# Minibinder variants against a Kribbella DUF2188 domain-containing protein

Target sequence: MSTPALSDKTPRRPAPGSDLARGVPAEFVETYYVDGAWHSRRHDSRVPFASGDDELDQIALGSQVARWNRLPHIIRTASGDIAEVLYVS

Starting binder: QSLNAFLDRLSDDDLDEYINMLFDLIELAKGGAARKARARGGSRAARKRRARRLYRELVSLDPQFAVFPEN

A model of the two together, with the target as the first chain:
């Protein structure tokens, strides 16, 4: 893998095989937990647009960005499992 | 942690990506389509200053984004 010099606050991009196996949306917003913090990112960016200690704040921000972009919102548990996939109707 | 600490941890490529994402989010928050106002060149210090300005603008449009203390 590459040699990140950053602390563990930079989240890894999700691996398709470890997530939804083969049904992963091509475009999405994701809220996930890494190294003691919650993050929200858009699928086309390795860098989260929001990070913080509060799960609900990050879910709310992720939902807002998902609505703006008309993308599904993937919400993970702290263990990395997918808790919900919310589609924009 | 502060916005400055967050920005200091980013690689140059990640900083550029964050700036581009902030441009997109600002345009969407204004109710428009994403505008292709691309960050172009500059030192790392100049890019960090731009990211801070963009973050403040986004927070002014949507206070939910105030997730970093200002100082």
């Amino acid at each position: 893998m590459s040699t990140p010099a950053l602390s563990d606050k930079t989240p890894r991009r999700p691996a398709p095989g470890s997530d939804l196996a083969r049904g992963v949306p091509a475009e999405f917003v994701e809220t996930y937990y890494v190294d003691g913090a919650w993050h929200s990112r858009r699928h086309d960016s390795r860098v989260p647009f929001a990070s913080g200690d509060d799960e609900l704040d990050q879910i709310a921000l992720g939902s807002q960005v998902a609505r703006w972009n008309r993308l599904p919102h993937i919400i993970r548990t702290a263990s990395g499992d997918i808790a919900e996939v919310l589609y924009v109707s | 942690q502060s916005l400055n600490a967050f920005l200091d941890r980013l690689s140059d490529d990640d900083l550029d990506e964050y700036i581009n994402m902030l441009f997109d989010l600002i345009e969407l928050a204004k109710g428009g389509a994403a505008r292709k106002a691309r960050a172009r060149g500059g030192s790392r210090a100049a890019r960090k200053r731009r990211a801070r300005r963009l973050y403040r603008e986004l927070v002014s449009l949507d206070p939910q984004f105030a997730v970093f203390p200002e100082n």

Nothing here was measured: every structure and every effect on binding is a computed prediction.

## The target's helix and the Ser45–Val47 loop

The first variant combined Leu28→Phe and Phe65→Tyr, and its predicted affinity was lower than that of the starting design, the initial template. Binder Leu28 had rested against target Trp68, while binder Phe65 reached from a loop to target Leu61, Val65 and Trp68. The variant could not be placed reliably. Extra bulk or a hydroxyl may have disturbed this nonpolar patch.

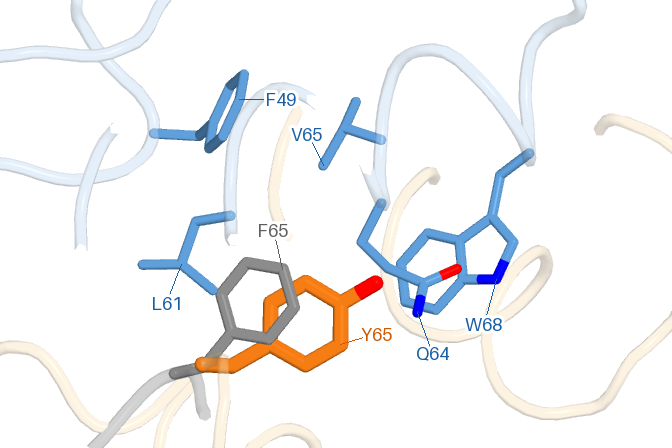
Phe65→Tyr laid onto the template's pose near target Leu61, Val65 and Trp68, with the old side chain gray, the new one orange and target residues blue. These views use one predicted model apiece and draw its polar contacts as dashes; the text goes by what most predictions agree on, which may be fewer bonds.

Gln64→Met with Phe65→Leu was less likely to bind, by the model. Both binder positions had touched target Leu61, and the new binding mode was uncertain. Leucine is hydrophobic but lacks phenylalanine's broad, flat face, which may have mattered.

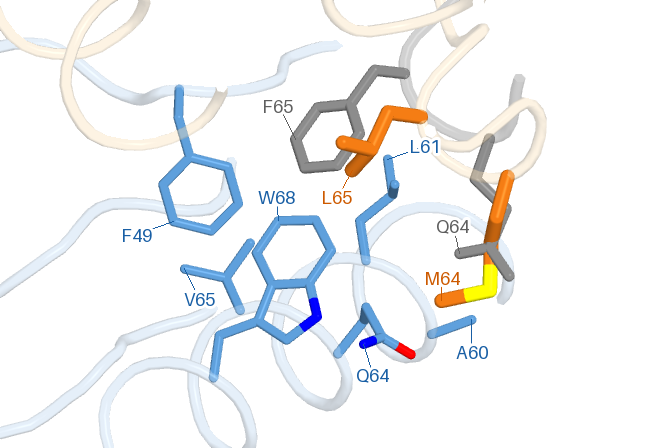
Gln64→Met and Phe65→Leu near target Leu61, Val65 and Trp68.

Ala29→Met plus Phe65→Ala gave a much lower predicted affinity. Binder Ala29, in helix 2, had shared target Trp68 with the Phe65 ring. No dependable complex emerged, but the pair plausibly crowded one spot while hollowing out another.

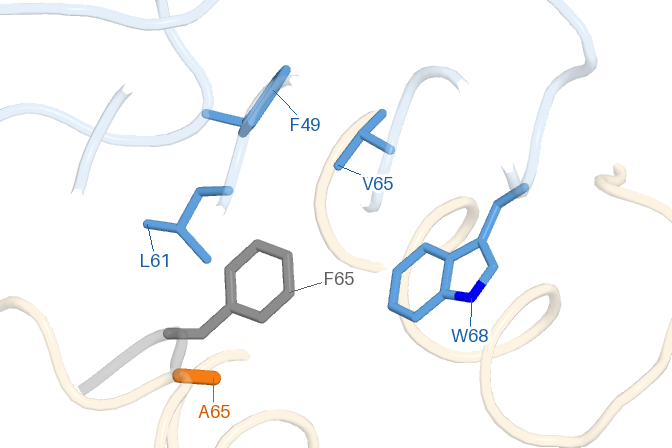
Phe65→Ala laid onto the template's pose beside target Leu61, Val65 and Trp68.

Arg9→Gly and Glu17→Leu together were expected to reduce affinity. Binder Arg9 had only grazed the target, whereas Glu17 hydrogen-bonded to target Ser45 and the Arg46 backbone. The docking was unresolved, though leucine cannot make those bonds, and glycine may have loosened helix 1.

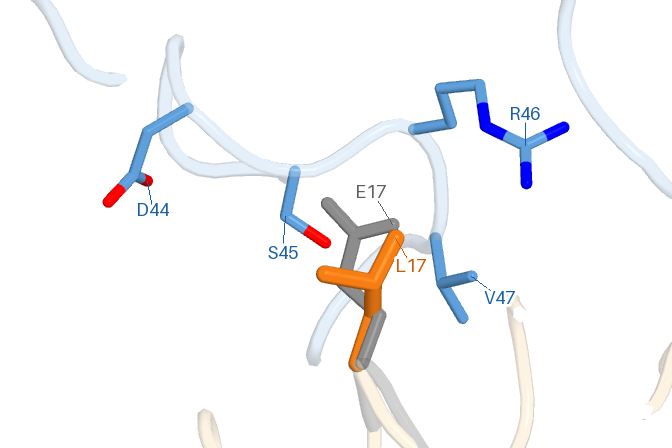
Glu17→Leu laid onto the template's pose near target Ser45 and Arg46.

With Asp62→Asn and Phe65→Ser, the binder was far less likely to bind, by the model, and had no convincing placement. Binder Asp62 had merely brushed target Gln64 and Trp68, so the likelier cause was a small, polar serine replacing the ring in the hydrophobic patch.

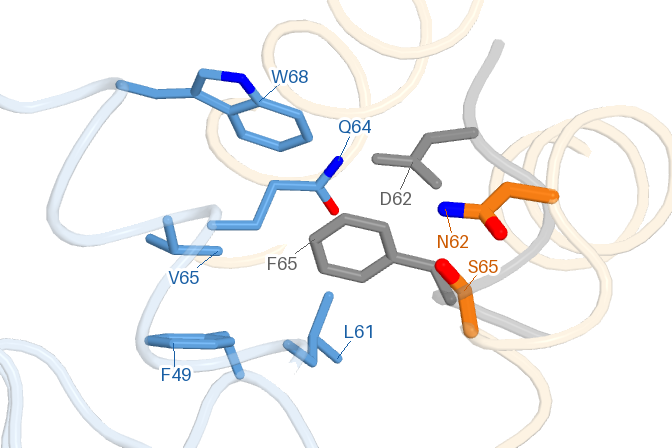
Asp62→Asn and Phe65→Ser near target Leu61, Gln64, Val65 and Trp68.

Predicted affinity was also much lower for Leu10→Gln with Ala29→Arg. Binder Leu10 had leaned on target Val47, and Ala29 on target Trp68. A long, charged arginine may not fit where a methyl group sat, but the geometry was too uncertain to separate the edits.

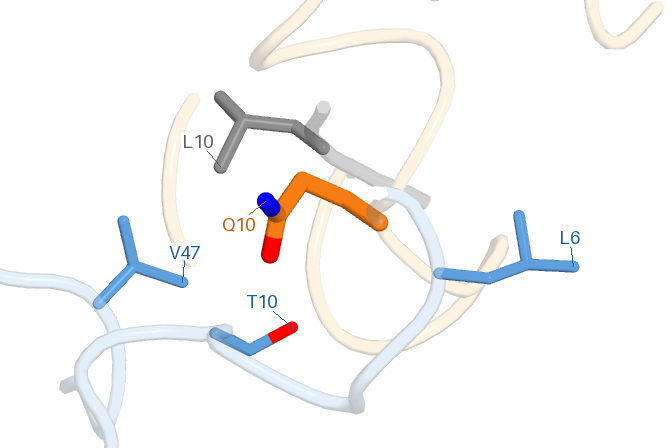
Leu10→Gln near target Leu6, Thr10 and Val47.

The pairing of Asp13→Glu and Ala29→Val was expected to reduce affinity. Binder Asp13 had only skimmed target Arg46, and glutamate kept its charge. That cast suspicion on the branched valine beside target Trp68, although no trustworthy structure showed a clash.

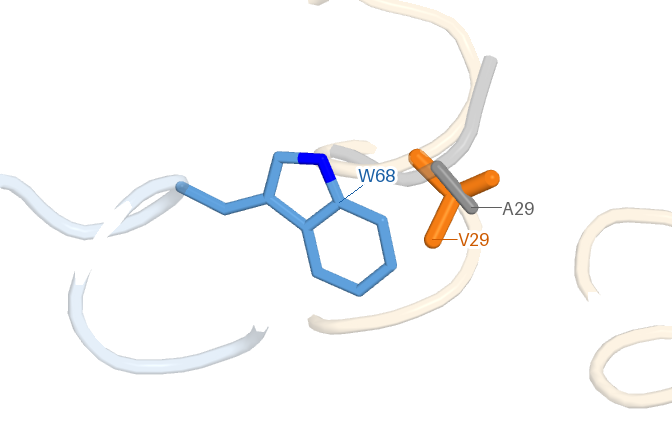
Ala29→Val beside target Trp68.

Asp14→Ser with Ala29→Leu left the binder much less likely to bind, by the model. Binder Asp14 had touched target Val47 and formed a salt bridge with target Arg46, which serine cannot replace. Leucine again enlarged position 29. Either could explain the failure to settle on the target.

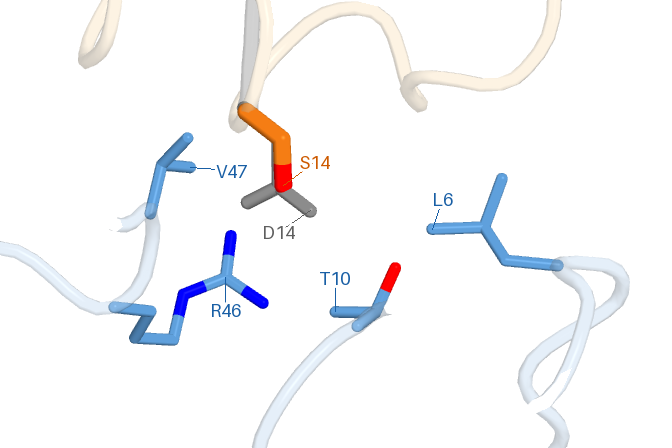
Asp14→Ser laid onto the template's pose near target Arg46 and Val47.

For Leu28→Pro and Phe65→Leu, predicted affinity was far lower, with no well-defined docking. Both original side chains had met target Trp68. Proline probably distorted binder helix 2, compounding the loss of the aromatic ring.

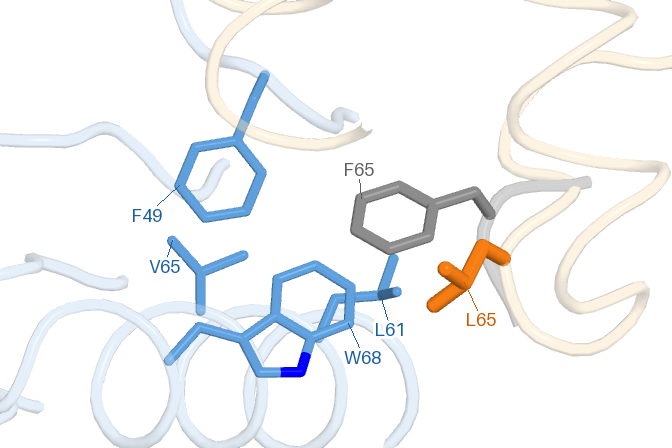
Phe65→Leu laid onto the template's pose near target Leu61, Val65 and Trp68.

Asp24→Trp plus Phe65→Met was expected to reduce affinity sharply. Tryptophan could not keep binder Asp24's salt bridge to target Arg42, and flexible methionine was perhaps a poor substitute for a rigid ring. The complex was again unresolved, and the starting design remained the template.

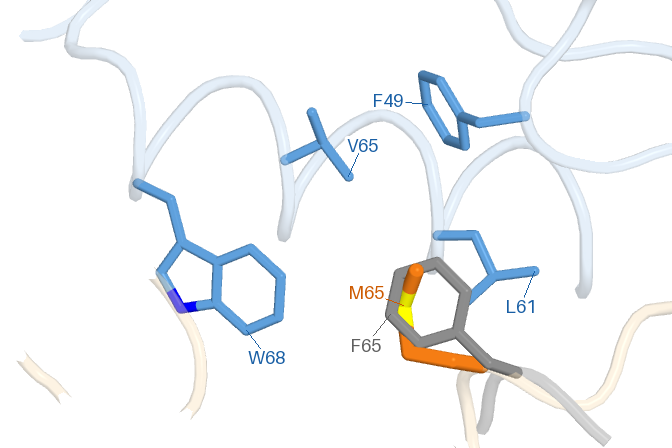
Phe65→Met laid onto the template's pose near target Leu61, Val65 and Trp68.

## Binder helix 2 beside target Phe49

Tyr18→Leu with Met21→Gln gave a much higher predicted affinity and became the template. Binder Tyr18 had covered target Val47 and Phe49, which Leu18 touched only lightly. Binder Met21 had lain against target Phe49, whereas Gln21 hydrogen-bonded to target Ser45 and the Val47 backbone, suggesting that an amide suited the loop's polar groups.

Elsewhere, binder Tyr55 gained a hydrogen bond to the target Phe49 backbone, and binder Val67 and Phe68 reached target Leu61 and Ala50, respectively. Binder Glu17 lost its bond to the target Arg46 backbone, and binder Leu25 left target Val65. The smaller leucine may have allowed this resettling, but neither edit was tested alone.

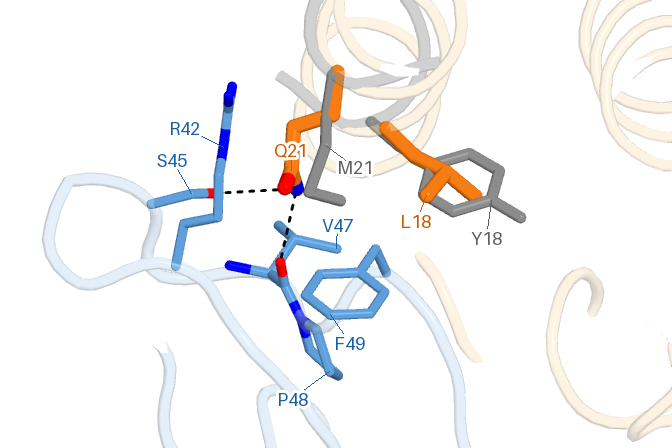
Tyr18→Leu and Met21→Gln near target Ser45, Val47 and Phe49.

## The binder's ends and the target's strand

Ser2→Thr and Asp62→Glu left predicted affinity about the same and were not kept. Binder position 2 had no lasting target contact either way. Glu62 retained Asp62's contact with target Trp68 and also reached target Gln64, with no evident benefit.

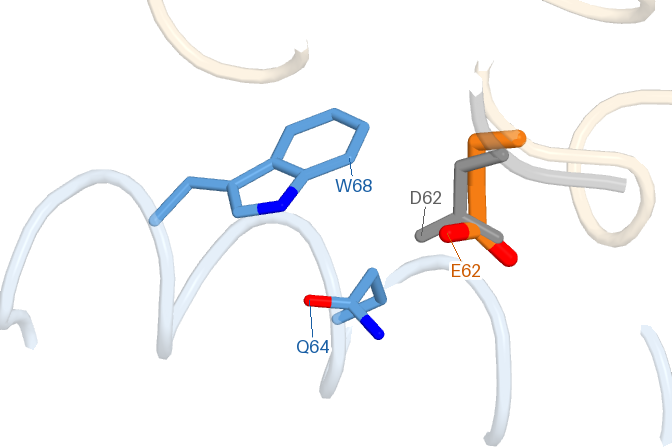
Asp62→Glu beside target Gln64 and Trp68.

Val67→Thr with Glu70→Leu was about as likely to bind as the template, by the model. Binder position 67 traded its contact with target Leu61 for a hydrogen bond to the target Ser51 backbone, while position 70 stayed clear. Binder Leu18 and Leu25 gained hydrophobic contacts, but the Asp24 salt bridge and binder Leu58's contact with target Trp68 disappeared. The changes apparently balanced, and the template stood.

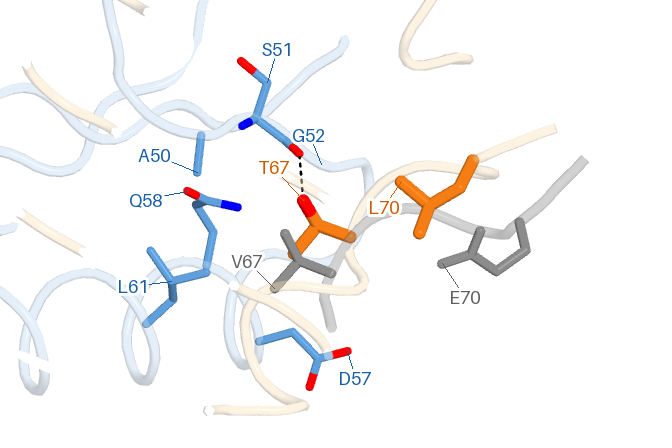
Val67→Thr and Glu70→Leu, with target Ser51 and Leu61.

Asp13→Ser plus Phe68→Asp was expected to reduce affinity greatly. Binder Phe68 had lain across target Ala50 and Ser51, and neither new residue held a steady contact. Binder Phe6 and Val67 also let go, although Glu17 regained its backbone bond. Since binder Asp13 had been peripheral, losing the ring over the strand was the likelier cause.

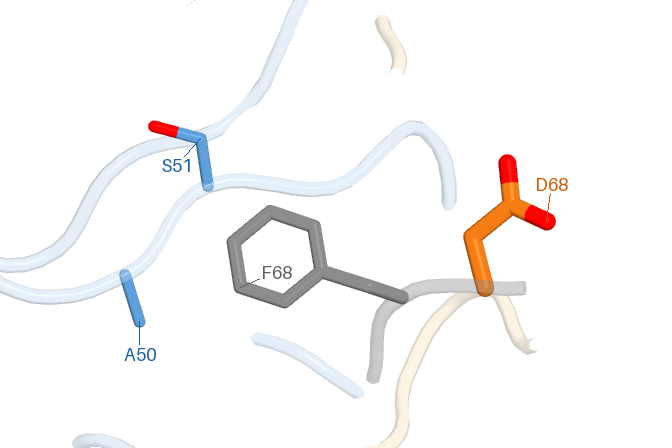
Phe68→Asp near target Ala50 and Ser51.

Predicted affinity was lower with Leu18→Tyr and Glu70→Leu. The restored tyrosine covered target Val47 and Phe49 again, and binder Leu25 regained target Val65. However, binder Tyr55 lost its backbone hydrogen bond, Leu58 left target Trp68, and Phe68 left target Ala50. Binder position 70 still touched nothing steadily, so the bulkier residue at 18 probably cost more in its surroundings than it gained locally.

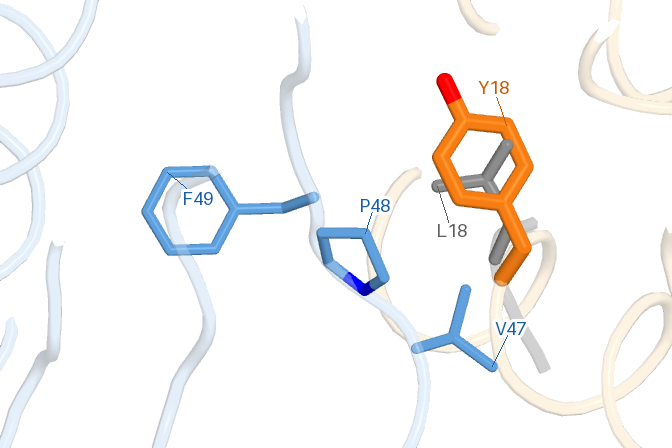
Leu18→Tyr beside target Val47, Pro48 and Phe49.

Phe65→Ile and Phe68→Gln made the binder far less likely to bind, by the model, and left its position in doubt. In this template, binder Phe65 spanned target Phe49, Leu61, Val65 and Trp68, while Phe68 covered the strand. Removing both rings probably left this loop little to hold on with.

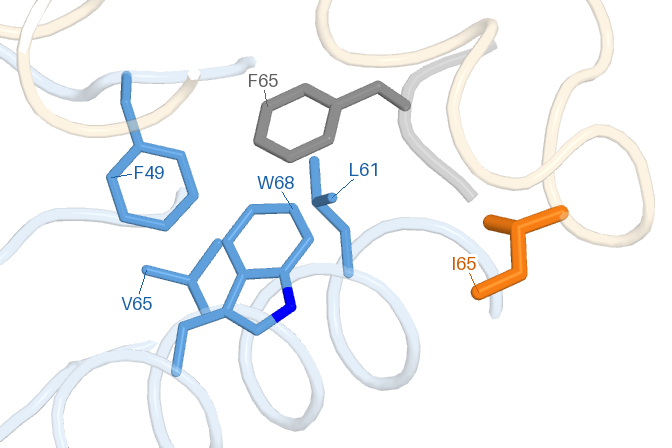
Phe65→Ile laid onto the template's pose near target Phe49, Leu61, Val65 and Trp68.

## Around target Arg46 and Val47

Asp14→Asn with Leu25→Val gave a much lower predicted affinity. Binder Asp14 had paired with target Arg46 and hydrogen-bonded to target Thr10. The binder now sat differently, with Asn14 bonding to target Ser51 and the Pro48 backbone. Binder position 25 shifted from target Phe49 and Trp68 to Trp68 and Asn69. The lost charge, the shorter side chain or both may have released the original arrangement.

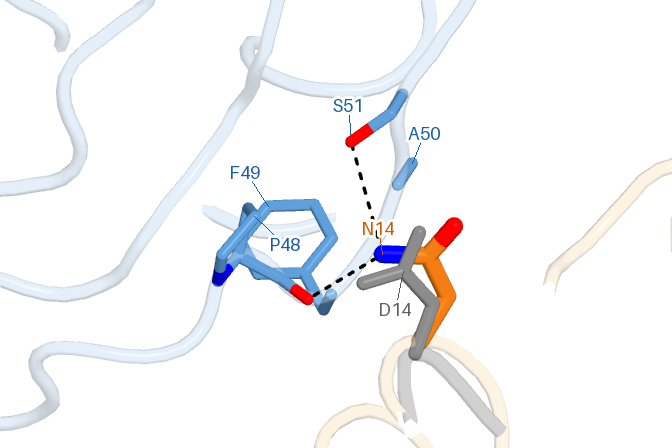
Asp14→Asn near target Pro48, Phe49 and Ser51, with the old binder laid onto the new pose.

Arg9→Glu and Leu10→Arg were expected to enhance affinity, and both were carried forward. Binder Arg9 had lain against target Lys9, whereas Glu9 made no steady contact. Binder Arg10 only brushed target Val47 and Pro48, a lighter touch than Leu10's on Val47. Meanwhile, binder Phe6 gained target Ala50, and binder Gln64 gained target Leu61. Relieving repulsion near the target's lysine may have helped, but the edited residues' contacts did not clearly explain the gain.

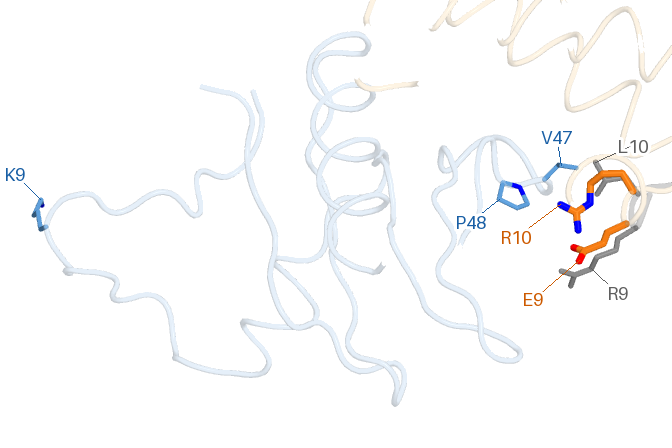
Arg9→Glu and Leu10→Arg near target Lys9, Val47 and Pro48.

## What this target wants from a binder

The best design carried Arg9→Glu, Leu10→Arg, Tyr18→Leu and Met21→Gln. It had a confidently modelled interface and a much higher predicted affinity than the start.

Final binder: QSLNAFLDERSDDDLDELINQLFDLIELAKGGAARKARARGGSRAARKRRARRLYRELVSLDPQFAVFPEN

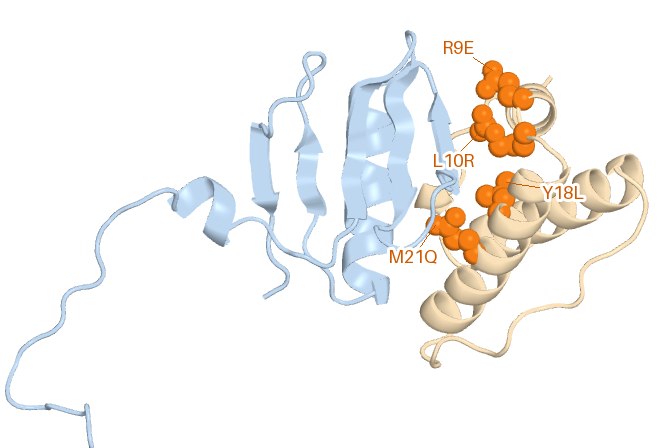
The whole final complex, with the target pale blue, the binder pale orange and side chains that differ from the start as orange spheres.

The predictions favor hydrophobic cover for target Phe49, Leu61, Val65 and Trp68, centered on binder Phe65. Every variant replacing that residue had lower predicted affinity, though each carried a second edit. Binder Leu25, Leu28, Ala29 and Leu58 filled out this side of the interface, and Phe6 and Phe68 covered the strand at target Ala50.

Along the target's polar edge, the predictions favor acidic residues at binder positions 14 and 17 facing target Arg46, and an amide at 21 for target Ser45 and the Val47 backbone. Leucine at 18 went with binder Tyr55 reaching the target Phe49 backbone. Binder Asp24 paired with target Arg42, although one variant lost that bridge at no apparent net cost.

They argue against enlarging binder Ala29, replacing Phe65 or Phe68, neutralizing Asp14, or putting proline in helix 2. Binder positions 2, 62, 67 and 70 appeared more forgiving.